The site on this target, a VOC domain-containing protein from Actinomycetes, mixes nonpolar side chains with acidic ones, spread over strands, loops and helices. A binder has to shield the oily surface from water without leaving nearby carboxylates stripped of polar partners. The binding effects and structures described here are computational estimates that still await experimental testing.

Target sequence: MTPLIKFTDLYHTGIVVEDVDAAKAEYSDLTGVTWGPEGEVDMPVCLPDGPTTVSFRFAYTTQGPHHLELVRQIPGTLWTVSGPGQVHHLGYWCDDVEAASAELTRRGLPLCAKIGVDDPDAAAPFVIHQARTGAYVELVDAAMRPVIFGGQS

Starting binder sequence: DEEEEKEAEKKLLTALYKKLKKLQKKLKKELEDAEDDEEKKEIKKILKKIQKEMFIAMMALIFMEN

In silico complex, binder last:
Amino acid sequence: MTPLIKFTDLYHTGIVVEDVDAAKAEYSDLTGVTWGPEGEVDMPVCLPDGPTTVSFRFAYTTQGPHHLELVRQIPGTLWTVSGPGQVHHLGYWCDDVEAASAELTRRGLPLCAKIGVDDPDAAAPFVIHQARTGAYVELVDAAMRPVIFGGQS
Amino acid sequence: DEEEEKEAEKKLLTALYKKLKKLQKKLKKELEDAEDDEEKKEIKKILKKIQKEMFIAMMALIFMEN
């Protein structure tokens, strides 16, 4: 039986923070991680309230195979600082994001964001659903793997 | 020369992104004007691919190192 989301495709844990520079320094001090290039980009997203544009600032650790991602909080959206002991999301590579997202919706796990599109009906390369436990599940188009982590041969 | 190659690649990706954005605008207009369901379906399919390619190009620009 093939699972809808393969556990082995889990590639990052996301944490939303107020101060990215402080968080980078803290995790580097605690764990020895180093950070890849920072992205700061105006990104079209579709939220439950409708399409909008948000300013993302984010970075992935250079070390893997599992990465940590830091995202600057975006007030008024789901990208809010998590409570004590919480992370924001678990992110998975996904070969067919549109199909997997539709099936998550059919199973009653609501779509919370489409990232990279300004049309709610468009297929997006990144989507976020919420599991019944409350945790966010992010599906990332696997075509992004060589783009995010550079020159994968 | 590595810096020069990286800068040239950034210019190519930026130009690709701008071209794809112009095409996206054109196809969104065609979708609004389309009356046939099969035509709408085909335009939506092409828009899906363009949106994905635009996102990939944008992310590549963000993640270019050196």
């Amino acid at each position: 039986m093939t699972p809808l989301i393969k556990f082995t495709d889990l590639y990052h844990t996301g944490i939303v923070v107020e101060d990215v520079d402080a968080a980078k320094a803290e995790y580097s001090d605690l764990t020895g991680v180093t950070w890849g290039p920072e992205g700061e980009v105006d990104m079209p997203v579709c939220l439950p309230d409708g399409p909008t544009t948000v300013s993302f600032r984010f970075a992935y650790t250079t070390q893997g195979p599992h990465h940590l991602e830091l995202v600057r909080q975006i007030p008024g959206t789901l990208w809010t600082v998590s409570g004590p002991g919480q992370v924001h999301h678990l992110g998975y590579w996904c070969d067919d994001v549109e199909a997997a997202s539709a099936e998550l919706t059919r199973r009653g796990l609501p779509l919370c964001a489409k990232i990279g599109v300004d049309d709610p009906d468009a297929a997006a390369p990144f989507v976020i659903h919420q599991a019944r436990t409350g945790a966010y599940v992010e599906l990332v188009d696997a075509a992004m793997r060589p783009v995010i982590f550079g020159g994968q041969s | 020369d590595e810096e020069e190659e990286k800068e040239a690649e950034k210019k190519l990706l930026t130009a690709l992104y701008k071209k794809l954005k112009k095409l996206q605008k054109k196809l969104k207009k065609e979708l609004e004007d389309a009356e046939d369901d099969e035509e709408k379906k085909e335009i939506k399919k092409i828009l899906k691919k363009i949106q994905k390619e635009m996102f990939i190009a944008m992310m590549a620009l963000i993640f270019m190192e050196n």

The binder is a 66-residue minibinder with two helices, and at the outset it cannot be placed reliably on the target. Each candidate carries edits to the binder and is compared with the baseline, the best design so far.

## Candidate 1

With K28I/F55I/A60I, predicted binding is weaker. Isoleucine replaces a positive charge in the first helix, and an aromatic ring and a small methyl side chain in the second. No binding arrangement emerges, so contacts cannot explain the decline.

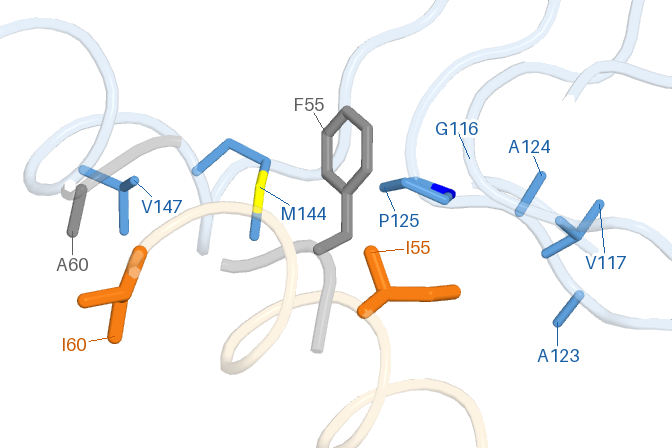
F55I and A60I near target Pro125, Met144 and Val147, with old side chains in gray, new ones in orange and target residues in blue. Here and below, any dashes link polar atoms that lie close in one sampled model; the description keeps to bonds found in a majority of the models.

## Candidate 2

Y17D is predicted to be tolerated, with no real gain. Exchanging a ring for a carboxylate in the first helix leaves the binder's placement unresolved, and the baseline stays.

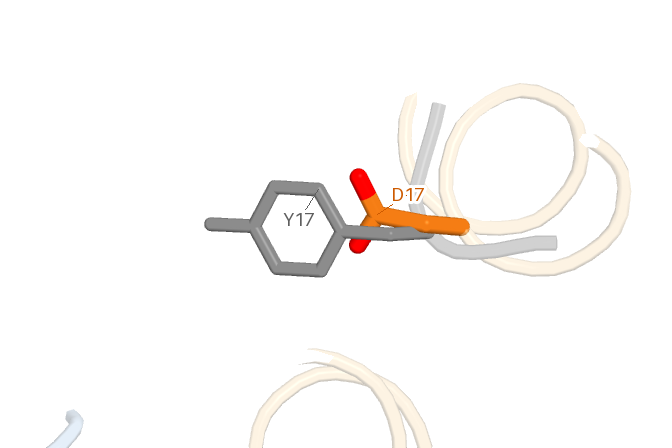
Y17D, with no target residue close enough to draw.

## Candidate 3

K19A leaves predicted binding about the same. Alanine suits a helix and removes a positive charge, but the binder still has no defined seat. The edit is dropped.

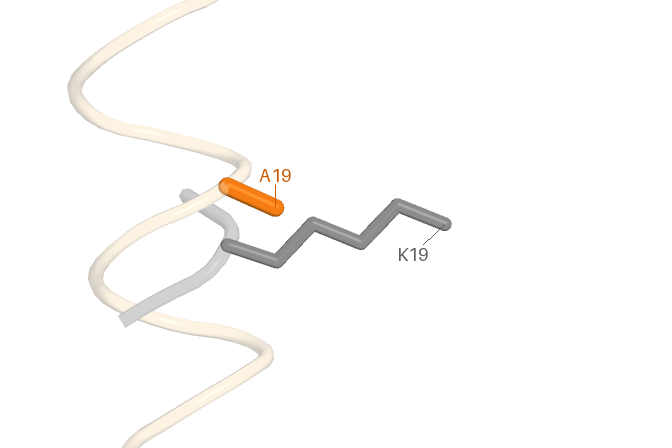
K19A, with no target residue within drawing range.

## Candidate 4

I56W is computed to be roughly neutral. Tryptophan offers much more surface than isoleucine, yet this added bulk in the second helix does not settle the complex. Ile56 stays.

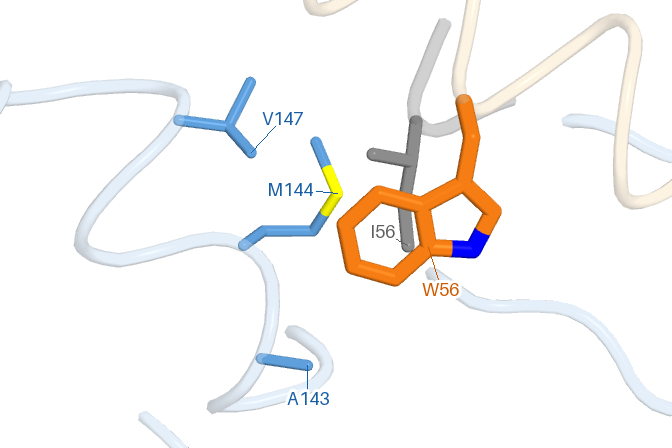
I56W beside target Ala143, Met144 and Val147.

## Candidate 5

The pair F55L/I62V makes little difference to predicted binding. Both side chains shrink while staying nonpolar, no dependable interface forms, and neither edit is kept.

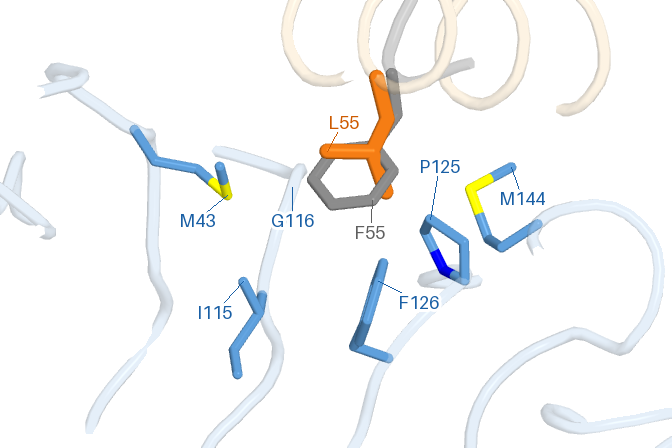
F55L with target Met43, Pro125, Phe126 and Met144.

## Candidate 6

K28M/Q51N/K52E is predicted to be damaging. It shortens an amide, removes one positive charge and reverses another. A more negative binder may suit this acidic site poorly, though there are no trustworthy contacts to support that inference.

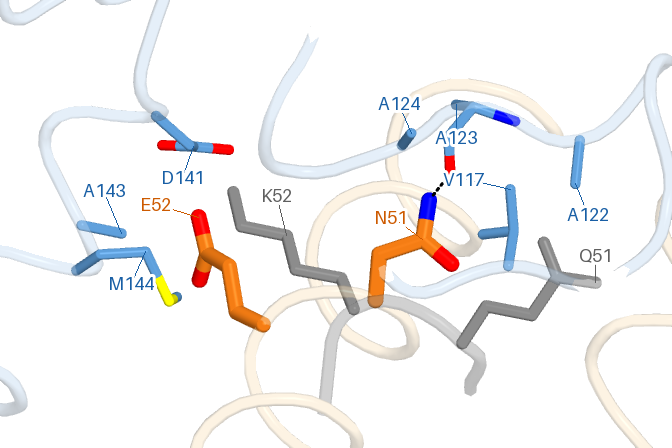
Q51N and K52E near target Ala122, Ala123 and Asp141.

## Candidate 7

For K52R, predicted binding is essentially unchanged. Arginine preserves the charge while spreading it over a broader group. The binder's position remains uncertain, and Lys52 is retained.

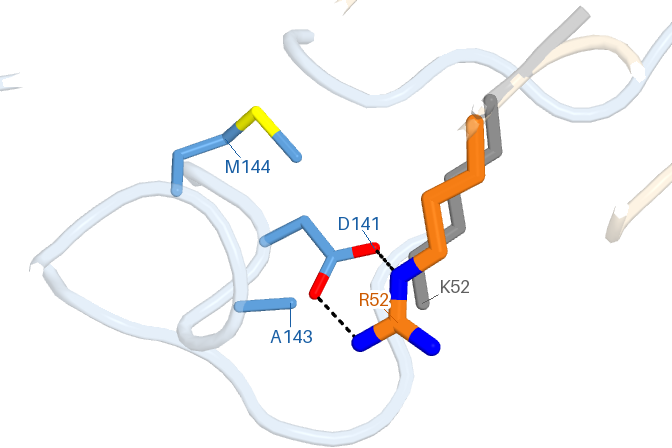
K52R alongside target Asp141, Ala143 and Met144.

## Candidate 8

K52E/F55P is computed to be unfavorable. The charge reversal now comes with proline, which lacks a backbone NH and tends to disrupt helices. Either edit could be responsible, and no reliable complex is available to distinguish them.

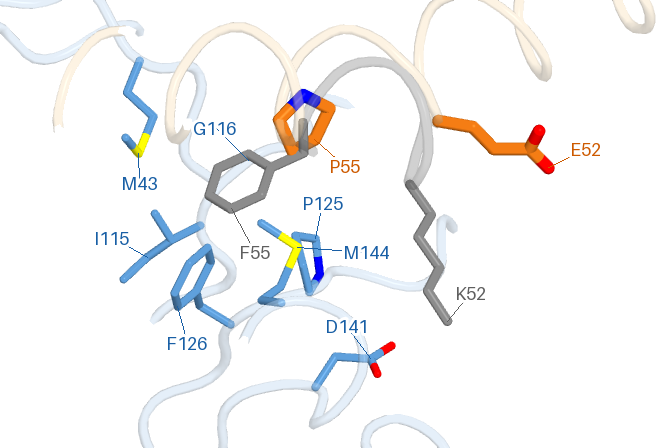
K52E and F55P with target Pro125, Phe126, Asp141 and Met144.

## Candidate 9

Predicted binding is weaker with K28R/K52E/F63S. Position 28 stays positive, position 52 turns negative and position 63 loses its ring, with placement still unresolved. Every candidate containing Glu52 has fallen behind, which casts suspicion on it, but it has always come with other edits.

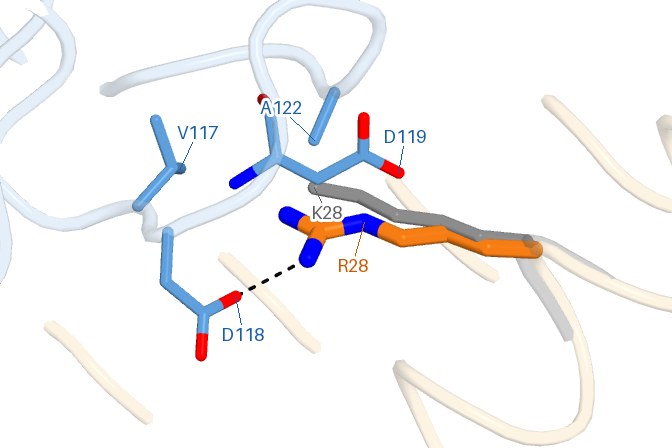
K28R near target Asp118 and Asp119, with the old binder laid onto the new pose.

## Candidate 10

The combination F55E/F63V is predicted to be damaging. The second helix gives up two aromatic rings for a carboxylate and a small branched group. Lost nonpolar surface is a plausible cause, although there are no firm contacts to check.

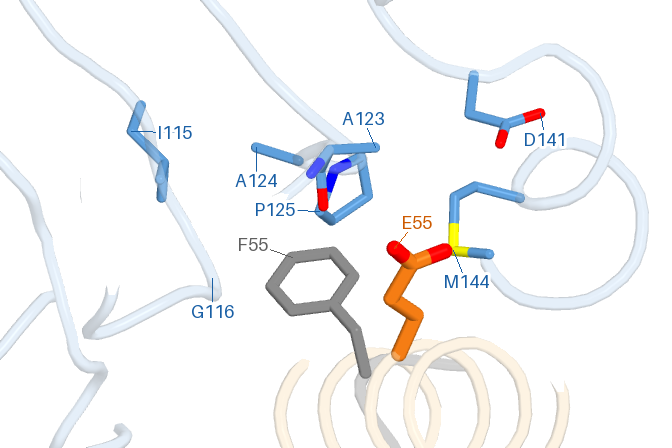
F55E among target Ala124, Pro125, Asp141 and Met144.

## Candidate 11

F55Y/M59G brings no appreciable change in predicted binding. Position 55 gains a hydroxyl, while position 59 loses its side chain altogether. The complex stays ill-defined, and the starting design is still the baseline.

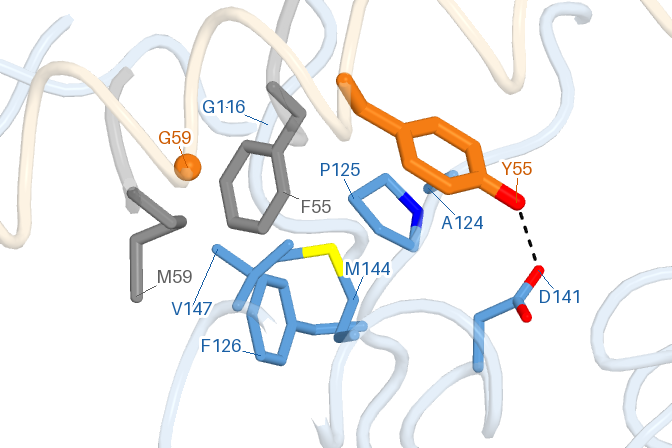
F55Y and M59G near target Pro125, Phe126, Asp141 and Met144.

## Candidate 12

With F55Y alone, predicted binding is far stronger, and this becomes the baseline. The binder now takes up a defined position. Its Tyr55 rests against target Ala123, Ala124, Pro125, Asp141 and Met144 and hydrogen-bonds to Asp141.

Tyrosine seems to meet both needs of the site: the ring covers nonpolar surface, and the hydroxyl, which phenylalanine lacks, offers the carboxylate a partner. Candidate 11 differs only in having Gly59, so glycine there cancels the gain, perhaps by removing packing or loosening the helix.

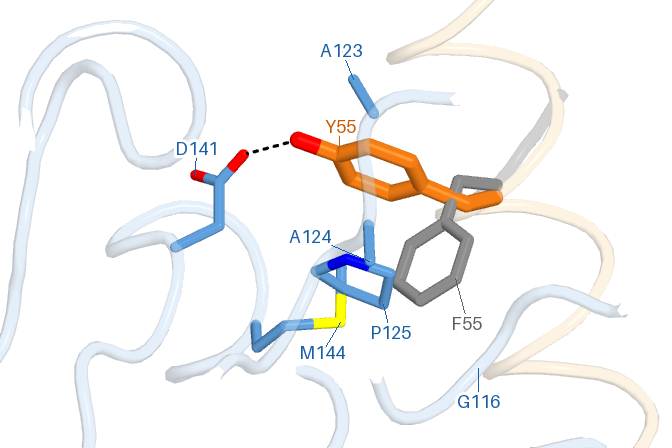
F55Y with target Ala123, Pro125, Asp141 and Met144, the old binder laid onto the new pose.

## Candidate 13

K48F/Y55R/A60E is computed to be strongly unfavorable, and the defined complex is lost. In the baseline, binder Lys48 forms a salt bridge with target Asp96, Tyr55 supplies its packing and hydrogen bond, and Ala60 grazes target Val147.

Arginine could in principle pair with Asp141, but may replace the ring poorly. The broken salt bridge and a new charge beside a valine could also contribute.

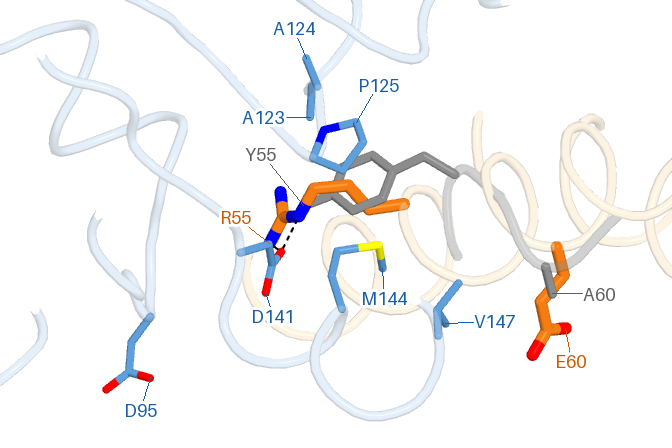
Y55R and A60E near target Pro125, Asp141, Met144 and Val147.

## Candidate 14

D1S/M58F/M59F is predicted to be advantageous and is carried forward. Binder position 1 makes no lasting target contact in either form. Met58 only brushed target Pro44 and Gly116, whereas the binder's new Phe58 sits against Pro44. Phe59 meets the same target residues as Met59 did: Met43, Gly116, Pro125, Phe126 and Met144. Rigid rings may fill these nonpolar surfaces better than flexible methionines, though no edit is isolated.

Other contacts shift too. Binder Lys28 gains a salt bridge to target Asp119, Lys48 switches from Asp96 to Glu98, Gln51 moves from Ala123 to Ala122, and Tyr55 loses Ala123.

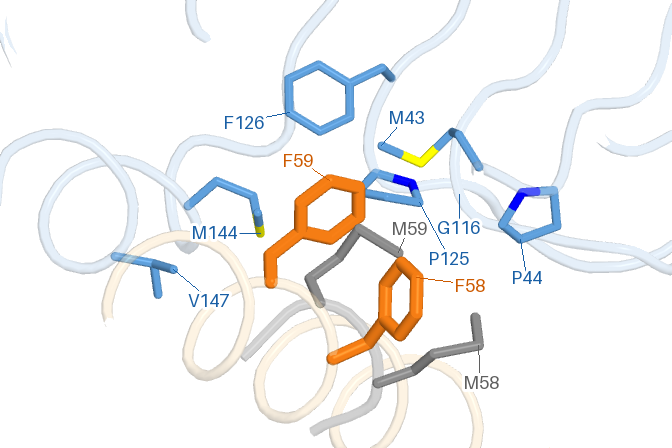
M58F and M59F with target Met43, Pro44, Pro125, Phe126 and Met144.

## Candidate 15

I56F makes predicted binding weaker. Binder Ile56 lightly touches target Ala143, Met144 and Val147, and phenylalanine presses more fully against them. More contact is therefore no guarantee of improvement, and the contacts do not explain the loss. The ring may fit awkwardly against this helical surface, so Ile56 remains.

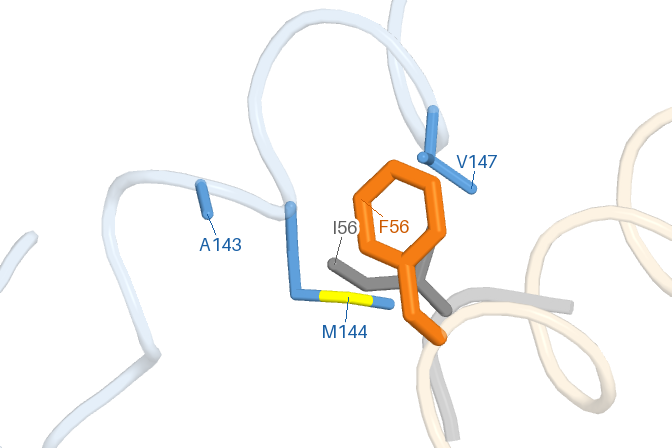
I56F against target Ala143, Met144 and Val147.

## Candidate 16

Moving a hydroxyl from one ring to another, Y55F/F58Y, is computed to be unfavorable. Binder Phe55 keeps contact with target Pro125, Asp141 and Met144, but loses Ala124 and the hydrogen bond to Asp141. Binder Tyr58 trades Pro44 for Met43 and hydrogen-bonds to the backbone of target Asp42.

The new bond apparently does not repay what is lost. This agrees with the value of Tyr55 in candidate 12, though either edit may contribute. The baseline stands.

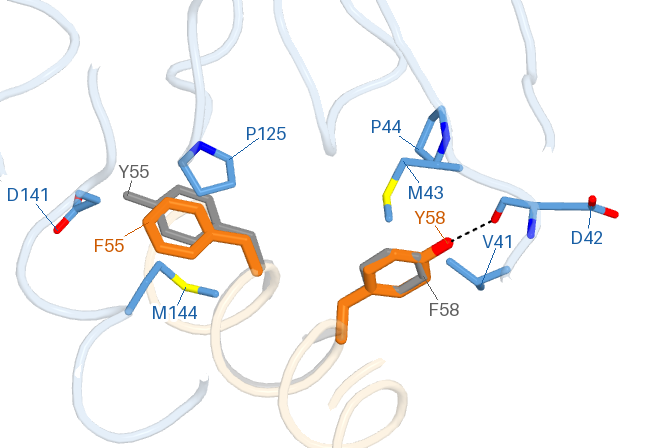
Y55F and F58Y with target Asp42, Met43, Pro44, Pro125 and Asp141.

## Candidate 17

Predicted binding is stronger with Q51E/I62V, which becomes the baseline. Binder Glu51 keeps glutamine's contact with target Ala122 and adds a hydrogen bond to the Ala123 backbone, despite lying near the like charge of Asp119. Val62 keeps target Val41 and also reaches target Phe58. Elsewhere, binder Lys48 settles against Glu98, Tyr55 regains Ala123, and Phe63 meets Pro37.

The backbone bond and a closer fit may outweigh the repulsion. I62V brought no gain alongside F55L in candidate 5, but that binder had no defined interface, so the credit here cannot be divided.

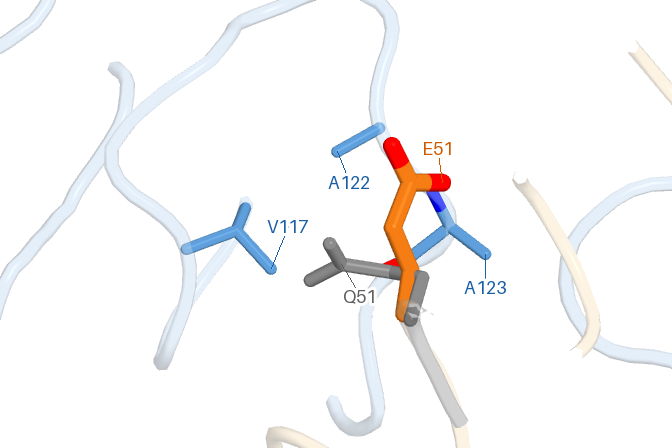
Q51E beside target Val117, Ala122 and Ala123.

## Candidate 18

E51L/F59M is predicted to be severely damaging, and the binder can no longer be placed with confidence. Leucine removes the repulsion from target Asp119, but its side chain cannot hydrogen-bond to the Ala123 backbone. Methionine replaces the ring that lay among target Met43, Gly116, Pro125, Phe126 and Met144.

Met59 supported a defined complex in candidate 12, so the collapse may reflect Leu51 or the two edits together. Both are discarded.

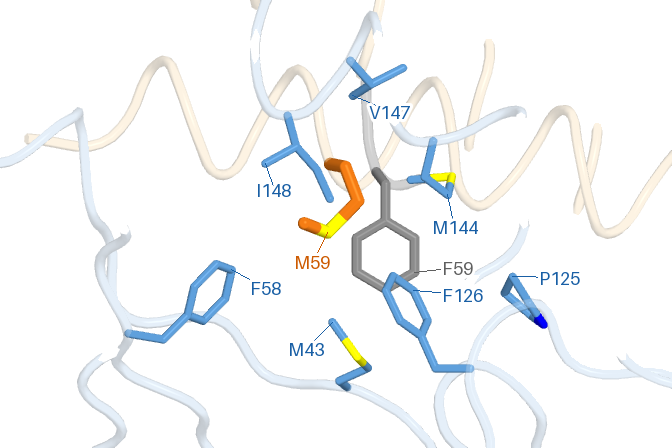
F59M with target Met43, Pro125, Phe126 and Met144.

## Candidate 19

K48R/A60S is computed to be favorable and is kept. Binder Arg48 preserves lysine's packing and salt bridge with target Glu98 and adds a hydrogen bond to the Asp121 backbone. Ser60, like alanine, only skims target Val147. Arginine's broad guanidinium group can serve two partners at once, making it the likelier source of the gain, though it is not tested alone.

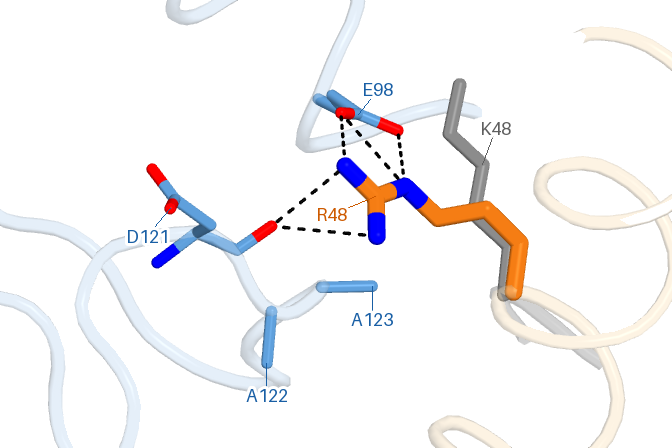
K48R with target Glu98, Asp121, Ala122 and Ala123.

## What the target asks of a binder

Candidate 19 is the best design overall, with a confidently modelled interface and far stronger predicted binding than the start. It carries D1S/K48R/Q51E/F55Y/M58F/M59F/A60S/I62V.

Final binder sequence: SEEEEKEAEKKLLTALYKKLKKLQKKLKKELEDAEDDEEKKEIKKILRKIEKEMYIAFFSLVFMEN

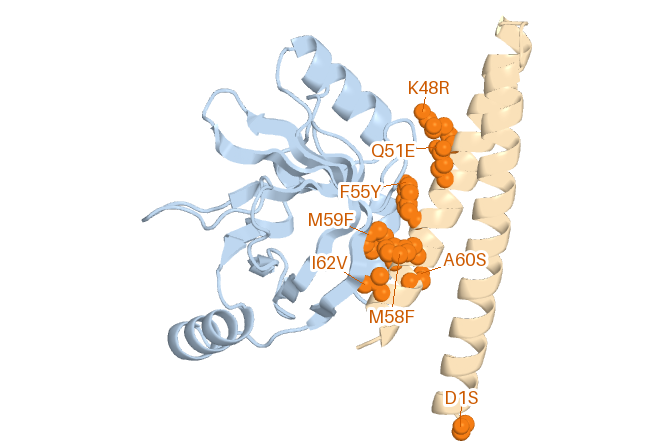
The final complex, with the target in pale blue, the binder in pale orange and side chains that differ from the start as orange spheres.

The predictions favor an interface carried mainly by the binder's second helix. The clearest preference is tyrosine at 55, covering target Pro125 and Met144 while hydrogen-bonding to Asp141. Around it they favor nonpolar side chains: phenylalanine at 59 against target Met43, Phe126 and Met144, phenylalanine at 58 against Met43 and Pro44, isoleucine at 56 against Ala143 and Val147, and valine at 62 against Val41 and Phe58. Binder Phe63 extends this patch to target Pro37, Phe58, Val147 and Ile148.

At the rim, the model pairs positive charges with target acids: Lys21 with Asp118, Lys28 with Asp119, Arg48 with Glu98 and Lys52 with Asp141. The target backbone provides further anchors, with binder Glu51 bonding to Ala123, Arg48 to Asp121 and Asn66 to Glu38. Several of these choices arrived in groups or were never varied, so their individual worth is uncertain.

The predictions argue against replacing Tyr55, against glycine at 59 and against phenylalanine at 56. More tentatively, since these came with other edits, they disfavor glutamate at 52, leucine at 51 and loss of the ring at 63. The favored pattern is a well-fitted nonpolar center, with polar groups placed where a target carboxylate or backbone atom can meet them.